The target is a CVNH domain-containing protein from Halomonadaceae, possibly a single domain of it, and its largely helical site poses a problem of mixed chemistry. Aliphatic side chains and methionines lie among serines and acidic residues, so a binder must cover the greasy surface without stranding polar groups away from water or a partner. All structures and binding effects described here are inferred by computation, not observed in experiments.

Target sequence: MKAIKVAANAAVLGTCLVSISVGAQQVPRFNVEAHCEQVASISGDSSNMLYNSCIDIEQTAYSGLKGQWSSLPANIQNHCRDVASVTGPGSYSLLESCVDMEVSAGNNRSEFSFD

Starting nanobody (VHH): EVQLVESGGGVVQPGGSLRLSCAASGFSIIDRLMYWYRQAAGIERELIASIFNDLNILYVDSVKGRFTISRDNSENTMYLQMNSLRAEDTGLYYCAARGGPREGRGLGERYKYWGQGTLVTVSS

Folding the sequences together gives this model.
């Protein structure tokens, strides 16, 4: 069994029901089939071709993220997990795009000046 | 062979609009995650929008509400409608497509196909 990354924020004291997540987290597990059913049903009736395309896109994004997720900064992991989950089930293509955007922004950080 | 060809760039005044096009050949855009990047002088290319369907669209904050990414599957073409343009939107705009399994499954630029770019200049 994989060690489960179960993020739980620390309670300061007293209420000992809180777990602390430490270190790099595993790639999130999303319900890709549920996501792709939503995609396939955009026009009303479910489309097998759209479902299969969605699965292929999601599989490719997942595979690209799987090997590199743990090396990402925790703030990017947390932010992009939230972004990718806005559709409900979650999407690895959204997660991948979010990671790409965050890494790019980190490489091009703006500077502020009072001058 | 896979090709992406951008068009629609030009010179426009602040507050103006442009529509960029990305014509794809060698693959069907319905099968790929597609992107718009931009590159201002002296900066690395930045991803500004991505799409693979109407539910999976993402924008960077600096363009949200002003830019709209879309696609026409029958023309195998992706678009970027850019409204309320600002001087900081000046740059070279690239479309890109996520590579398939044969191109590898890593992240980053080398796992994508790229167009040659179209220049957008926003000047008063």
């Amino acid at each position: 069994m994989k060690a489960i990354k179960v993020a739980a924020n620390a309670a300061v004291l007293g209420t000992c029901l809180v777990s602390i997540s430490v270190g790099a987290q595993q790639v999130p597990r999303f319900n890709v089939e549920a996501h792709c059913e939503q995609v396939a049903s955009i026009s009303g009736d479910s489309s097998n071709m759209l479902y299969n395309s969605c699965i292929d896109i999601e599989q490719t994004a997942y595979s690209g993220l799987k090997g590199q997720w743990s090396s990402l900064p925790a703030n990017i992991q947390n932010h992009c997990r939230d972004v990718a989950s806005v559709t409900g089930p979650g999407s690895y293509s959204l997660l991948e795009s979010c990671v790409d955007m965050e890494v790019s922004a980190g490489n091009n950080r703006s500077e502020f000046s009072f001058d | 062979e896979v090709q992406l060809v951008e068009s629609g760039g030009g010179v426009v005044q602040p507050g103006g609009s442009l529509r960029l096009s990305c014509a794809a050949s060698g693959f069907s855009i319905i099968d790929r995650l597609m992107y718009w990047y931009r590159q201002a002088a002296g900066i690395e290319r930045e991803l500004i929008a991505s799409i693979f369907n109407d539910l999976n669209i993402l924008y960077v904050d600096s363009v949200k509400g002003r830019f709209t990414i879309s696609r026409d599957n029958s023309e195998n073409t992706m678009y970027l409608q850019m409204n309320s343009l600002r001087a900081e939107d000046t740059g070279l705009y690239y479309c890109a497509a996520r590579g398939g399994p044969r191109e590898g499954r890593g992240l980053g630029e080398r796992y994508k196909y790229w167009g040659q770019g179209t220049l957008v200049t926003v000047s008063s």

Numbering runs sequentially along each chain and follows no antibody scheme. At the start, the binder's CDR1 lies by target Leu50 and Ser53, its CDR2 spans the surface from target Val39 to Met101, and its CDR3 forms salt bridges with target Glu96 and Asp100. Every substitution is in the binder, and each variant is compared with the parent, the best design so far.

L33S and K112H change CDR1 Leu33, which rests on target Ser93, and CDR3 Lys112, which pairs with target Asp100. The variant is predicted to bind worse, and its placement on the target is uncertain. Serine offers less nonpolar surface and histidine is mostly uncharged at neutral pH, so either could be responsible.

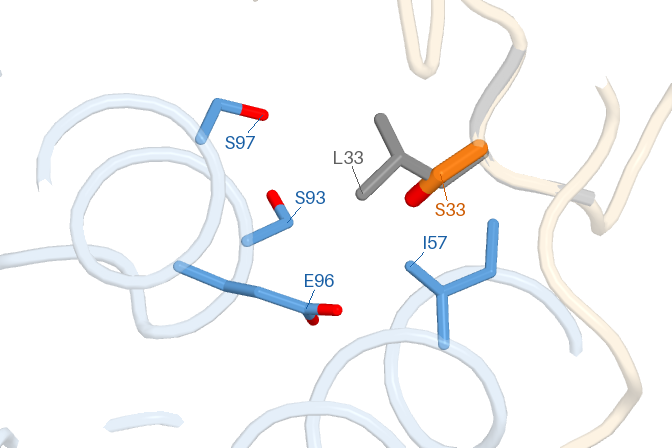
L33S, overlaid on the parent's pose near target Ile57, Ser93, Glu96 and Ser97, with the old side chain gray, the new one orange and target residues blue. Dashes in these pictures mark polar contacts in a single prediction; the text goes by what most predictions agree on, which may be fewer bonds.

D31Y replaces a CDR1 aspartate that hydrogen-bonds to target Ser53, while Y111F alters a CDR3 residue with no stable contact. Predicted binding is far better, and this variant becomes the parent. Tyr31 lies against target Met49, Leu50 and Ser53. Binder Phe52 gains contact with target Val39 and Ser53, and binder Asn53 bonds to the Val39 backbone, although framework contacts with target Ser104 and Asn108 are lost. The ring probably covers a hydrophobic patch that suits a carboxylate poorly, but a contribution from Y111F cannot be excluded.

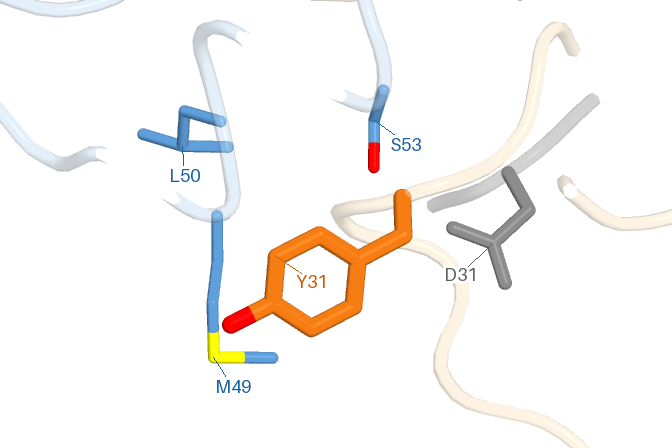
D31Y beside target Met49, Leu50 and Ser53.

Y31P puts proline in place of that tyrosine on target Met49, Leu50 and Ser53. The design is predicted to bind far worse and yields no reliable model of the complex. Proline lacks the reach of the aromatic ring and may also distort CDR1.

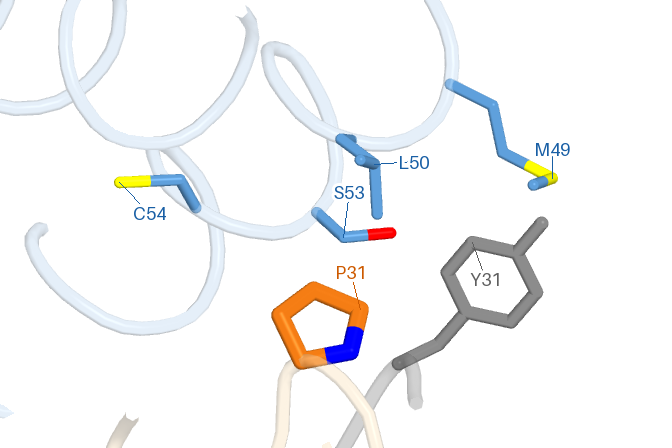
Y31P with target Met49, Leu50, Ser53 and Cys54.

F52Y and L58V both fall in CDR2, where Phe52 sits among target Val39, Ser53, Cys54 and Ile57, and Leu58 meets target Val83, Ser97, Cys98 and Met101. Together they make computed binding far worse, leaving no trustworthy contacts to inspect. Tyrosine may force a hydroxyl into a snug, largely nonpolar space, or the shorter valine may leave a gap.

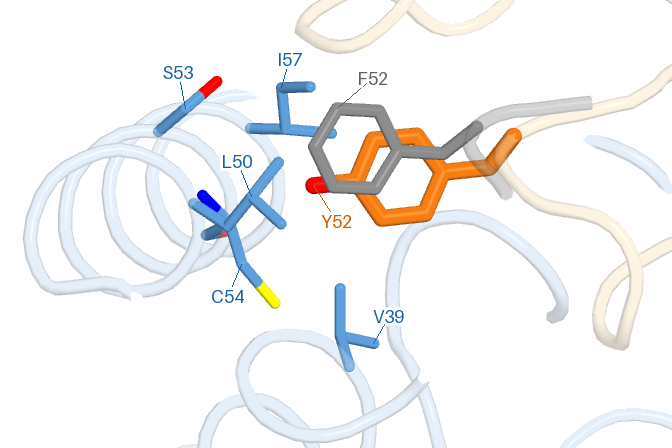
F52Y among target Val39, Leu50, Ser53, Cys54 and Ile57.

I57M changes the binder's own Ile57, a CDR2 residue that only grazes target Leu94, and G100A changes a CDR3 glycine with no lasting contact. This pair is predicted to bind far worse, with no dependable docking arrangement. The parent's contacts do not explain the loss, which may arise from altered loop conformation.

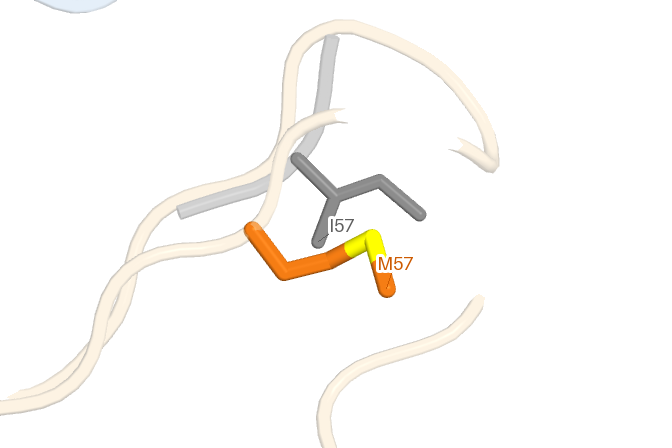
I57M, with no target residue near enough to draw.

L58M and G100S replace the CDR2 leucine on target Val83, Ser97, Cys98 and Met101, along with the same CDR3 glycine. The variant is predicted to bind better, and both substitutions are carried forward. Met58 touches target Val83, Leu94, Ser97 and Met101. Ser100 finds no steady partner, while binder Arg102 gains a salt bridge to target Asp56 and binder Asn53 loses its packing against target Val39. A long, flexible side chain may fit this hydrophobic patch better than a branched one, though the serine could also help by shifting CDR3.

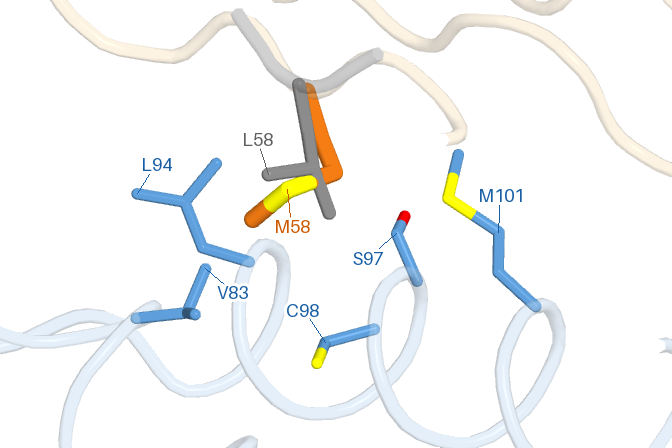
L58M with target Val83, Leu94, Ser97, Cys98 and Met101.

L33V shortens CDR1 Leu33, which in this parent leans on target Ile57, and P101A removes a CDR3 proline lying against target Asp56. Binding is predicted to be far worse. Val33 still reaches Ile57 and Ala101 makes a backbone hydrogen bond to target Thr60, but binder Phe52 leaves target Ser53 and binder Asn53 loses its bond to the target Val39 backbone. One or both substitutions seem to disturb the seating of CDR2.

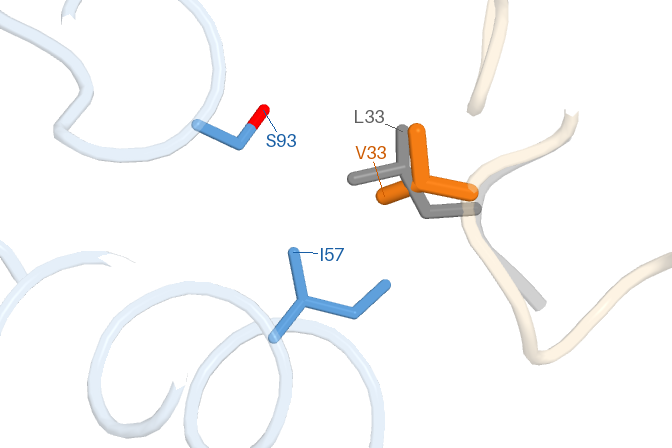
L33V near target Ile57 and Ser93.

R98M and P101A act within CDR3, on the arginine paired with target Glu96 and the proline against target Asp56. The resulting design is predicted to bind far worse and cannot be placed with confidence. Methionine cannot form the salt bridge and alanine may loosen the loop, but their effects cannot be separated here.

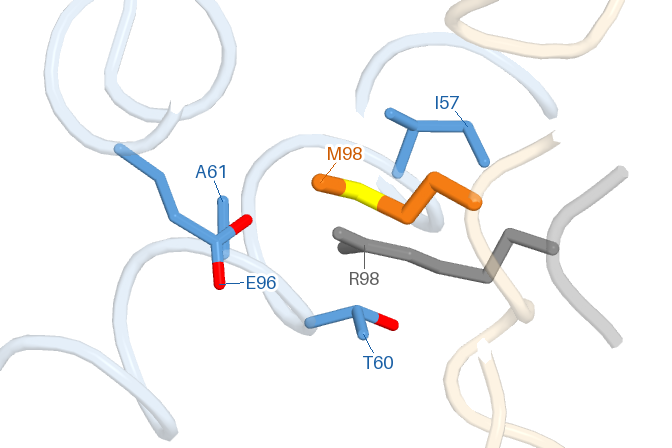
R98M with target Ile57, Thr60, Ala61 and Glu96.

L33V next comes with N53L. In the parent, Leu33 touches target Ile57 and CDR2 Asn53 hydrogen-bonds to the backbone of target Val39. The prediction is for worse binding. Val33 keeps its contact, and Leu53 spreads over target Val39, Leu50, Ser53, Cys54 and Ile57. Binder Phe52 meanwhile trades target Val39, Ser53 and Cys54 for Ser93, Leu94 and Ser97. The new leucine appears to gain its contacts by displacing the ring and giving up a hydrogen bond, although L33V may account for the decline too.

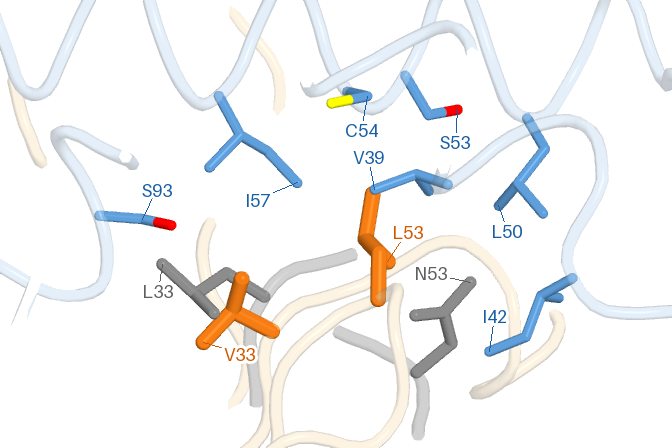
N53L and L33V with target Val39, Ile42, Leu50, Ser53, Cys54, Ile57 and Ser93.

L33V and G99M combine the same shortening beside target Ile57 with the replacement of a CDR3 glycine that has no regular partner. This variant is predicted to bind worse. Val33 stays on Ile57, Met99 makes no stable contact, and binder Leu107 gains target Thr60 and Ala61. Binder Asn53 now touches target Val39 without bonding to it, binder Asn56 loses its hydrogen bond to target Ser93, and binder Arg102 parts from target Asp56. The polar losses may outweigh the added packing.

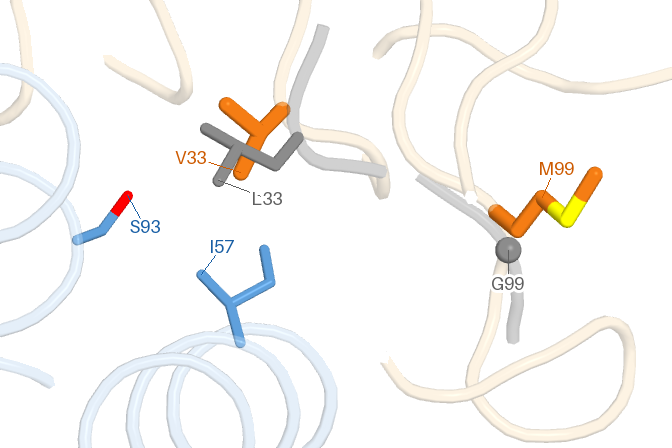
L33V and G99M, with target Ile57 and Ser93.

L33P and R98K replace the leucine on target Ile57 and the arginine bridging to target Glu96. Modelled binding is far worse, and the complex is poorly defined. Proline removes a backbone NH and may disrupt the strand leaving CDR1, while lysine keeps the charge but lacks arginine's reach and hydrogen-bonding geometry.

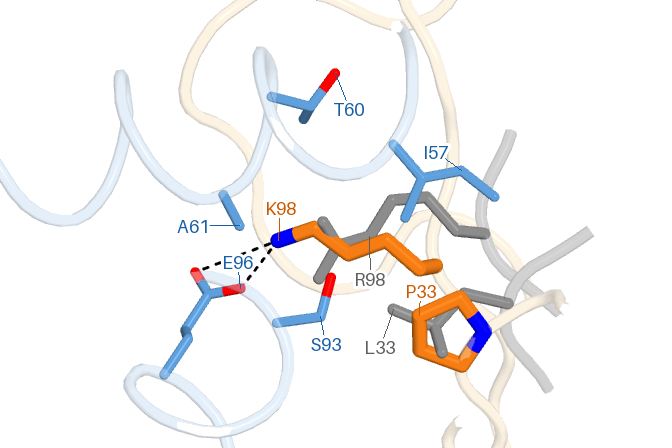
R98K and L33P with target Ile57, Thr60, Ala61, Ser93 and Glu96.

R32N changes a CDR1 arginine that just brushes target Ile57, and N53M changes the asparagine bonded to the target Val39 backbone. The pair is predicted to bind far worse. Asn32 remains marginal, Met53 lies on target Val39 and Leu50, and binder Asp54 loses contact with target Ile42. Like leucine, methionine cannot supply the side-chain hydrogen bond, which suggests that the amide matters, though neither replacement is tested alone.

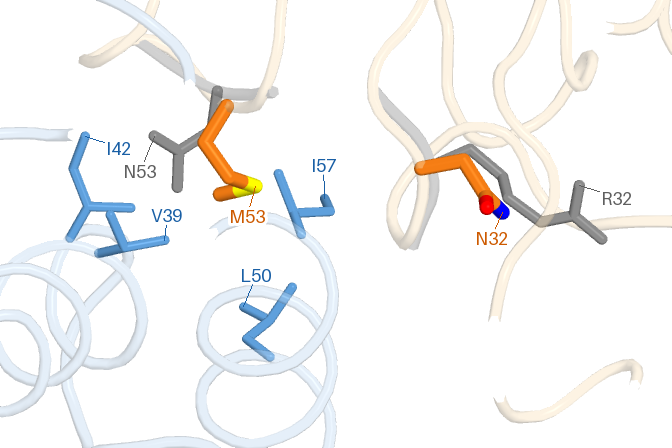
N53M and R32N with target Val39, Ile42, Leu50 and Ile57.

I30F enlarges a CDR1 residue in glancing contact with target Leu50, and G108P restricts a CDR3 glycine that has no steady contact. Predicted binding is about unchanged, so the parent is kept. Phe30 settles against Leu50, and Pro108 gains no partner. Extra packing at this edge seems to add little, unless the two substitutions offset each other.

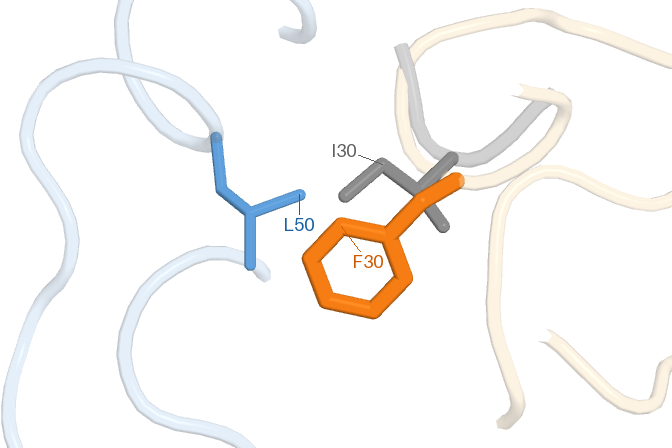
I30F beside target Leu50.

G99M alone replaces CDR3 Gly99, which has no consistent contact with the target. The variant is predicted to bind better and becomes the parent. Met99 has no steady contact either, but binder Arg98 gains a hydrogen bond to the backbone of target Ile57, and binder Leu107 gains target Thr60 and Ala61. The salt bridge from binder Arg102 to target Asp56 is lost. The benefit is probably indirect, through the shape of CDR3. Since G99M with L33V fares worse from the same parent, the valine is the likely liability in that pair.

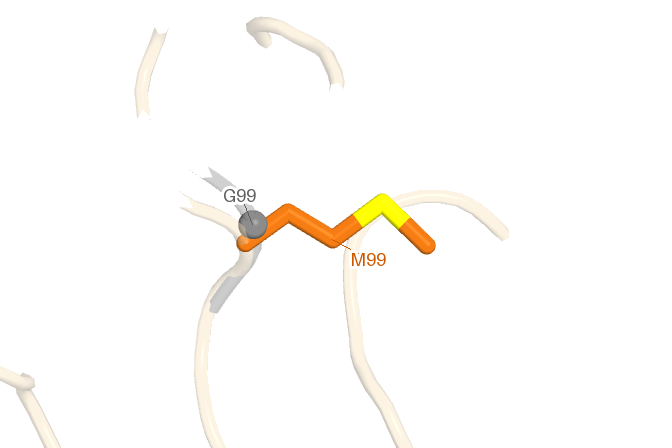
G99M, with no target residue close enough to show.

N56L replaces a CDR2 asparagine that hydrogen-bonds to target His35, Ser91 and Ser93 and touches target Leu94. It is predicted to bind far worse, and no convincing bound arrangement emerges. Leucine is similar in size but nonpolar, so it probably leaves those polar groups covered and unsatisfied.

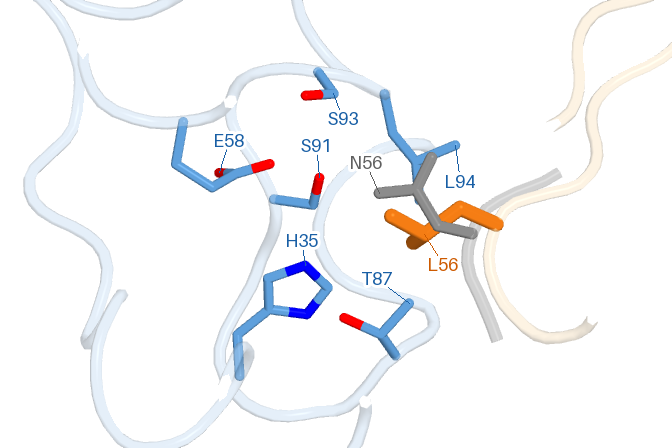
N56L among target His35, Glu58, Thr87, Ser91, Ser93 and Leu94.

L33V and P101A are now applied to the parent carrying Met99, where Leu33 still meets target Ile57 and Pro101 meets target Asp56. Predicted binding is again far worse, this time without a reliable placement. Whatever Met99 does for CDR3, it does not appear to compensate for this pair.

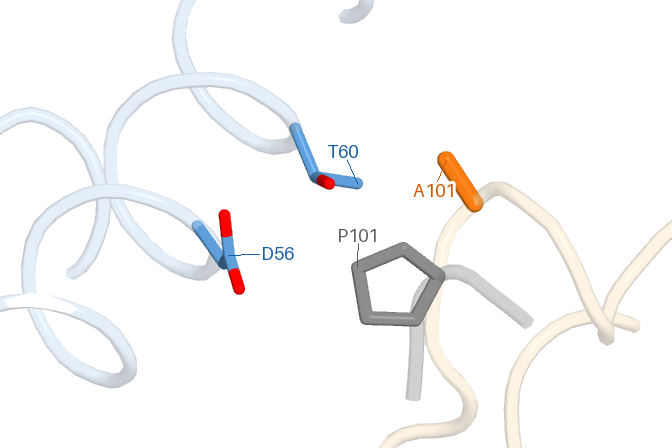
P101A, overlaid on the parent's pose near target Asp56 and Thr60.

The best design carries D31Y, L58M, G99M, G100S and Y111F, and is predicted to bind far better than the start, with a confidently modelled interface.

Final sequence: EVQLVESGGGVVQPGGSLRLSCAASGFSIIYRLMYWYRQAAGIERELIASIFNDLNIMYVDSVKGRFTISRDNSENTMYLQMNSLRAEDTGLYYCAARMSPREGRGLGERFKYWGQGTLVTVSS

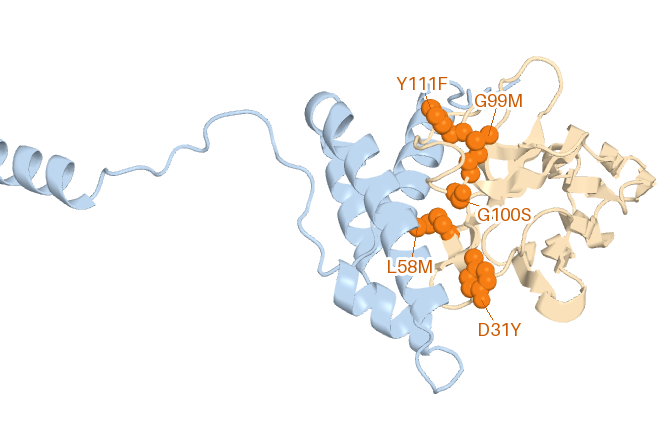
The whole final complex, with the target pale blue, the binder pale orange and side chains that differ from the start as orange spheres.

Against this target, the predictions favor a binder that covers the hydrophobic patches and keeps polar side chains at the hydrogen-bonding sites between them. The favored nonpolar groups are an aromatic ring at binder position 31 over target Met49 and Leu50, phenylalanine at 52 between target Val39 and Ile57, leucine at 33 beside target Ile57, and a long hydrophobic side chain at 58 reaching target Val83, Leu94 and Met101. The binder's framework Leu47 and Val60 also cover Met101. Among the binder's polar residues, the clearest case is Asn56 facing target His35, Ser91 and Ser93, with less direct support for Asn53 at the target Val39 backbone.

In CDR3, the predictions prefer methionine to glycine at 99, apparently to help seat binder Arg98 and Leu107 along the helix bearing target Thr60. They argue against proline at binder position 31, leucine at 56 and a shortened side chain at 33. On the weaker evidence of paired substitutions, they also discourage adding a hydroxyl at 52, making 53 hydrophobic, shortening 58, and replacing Arg98 or Pro101.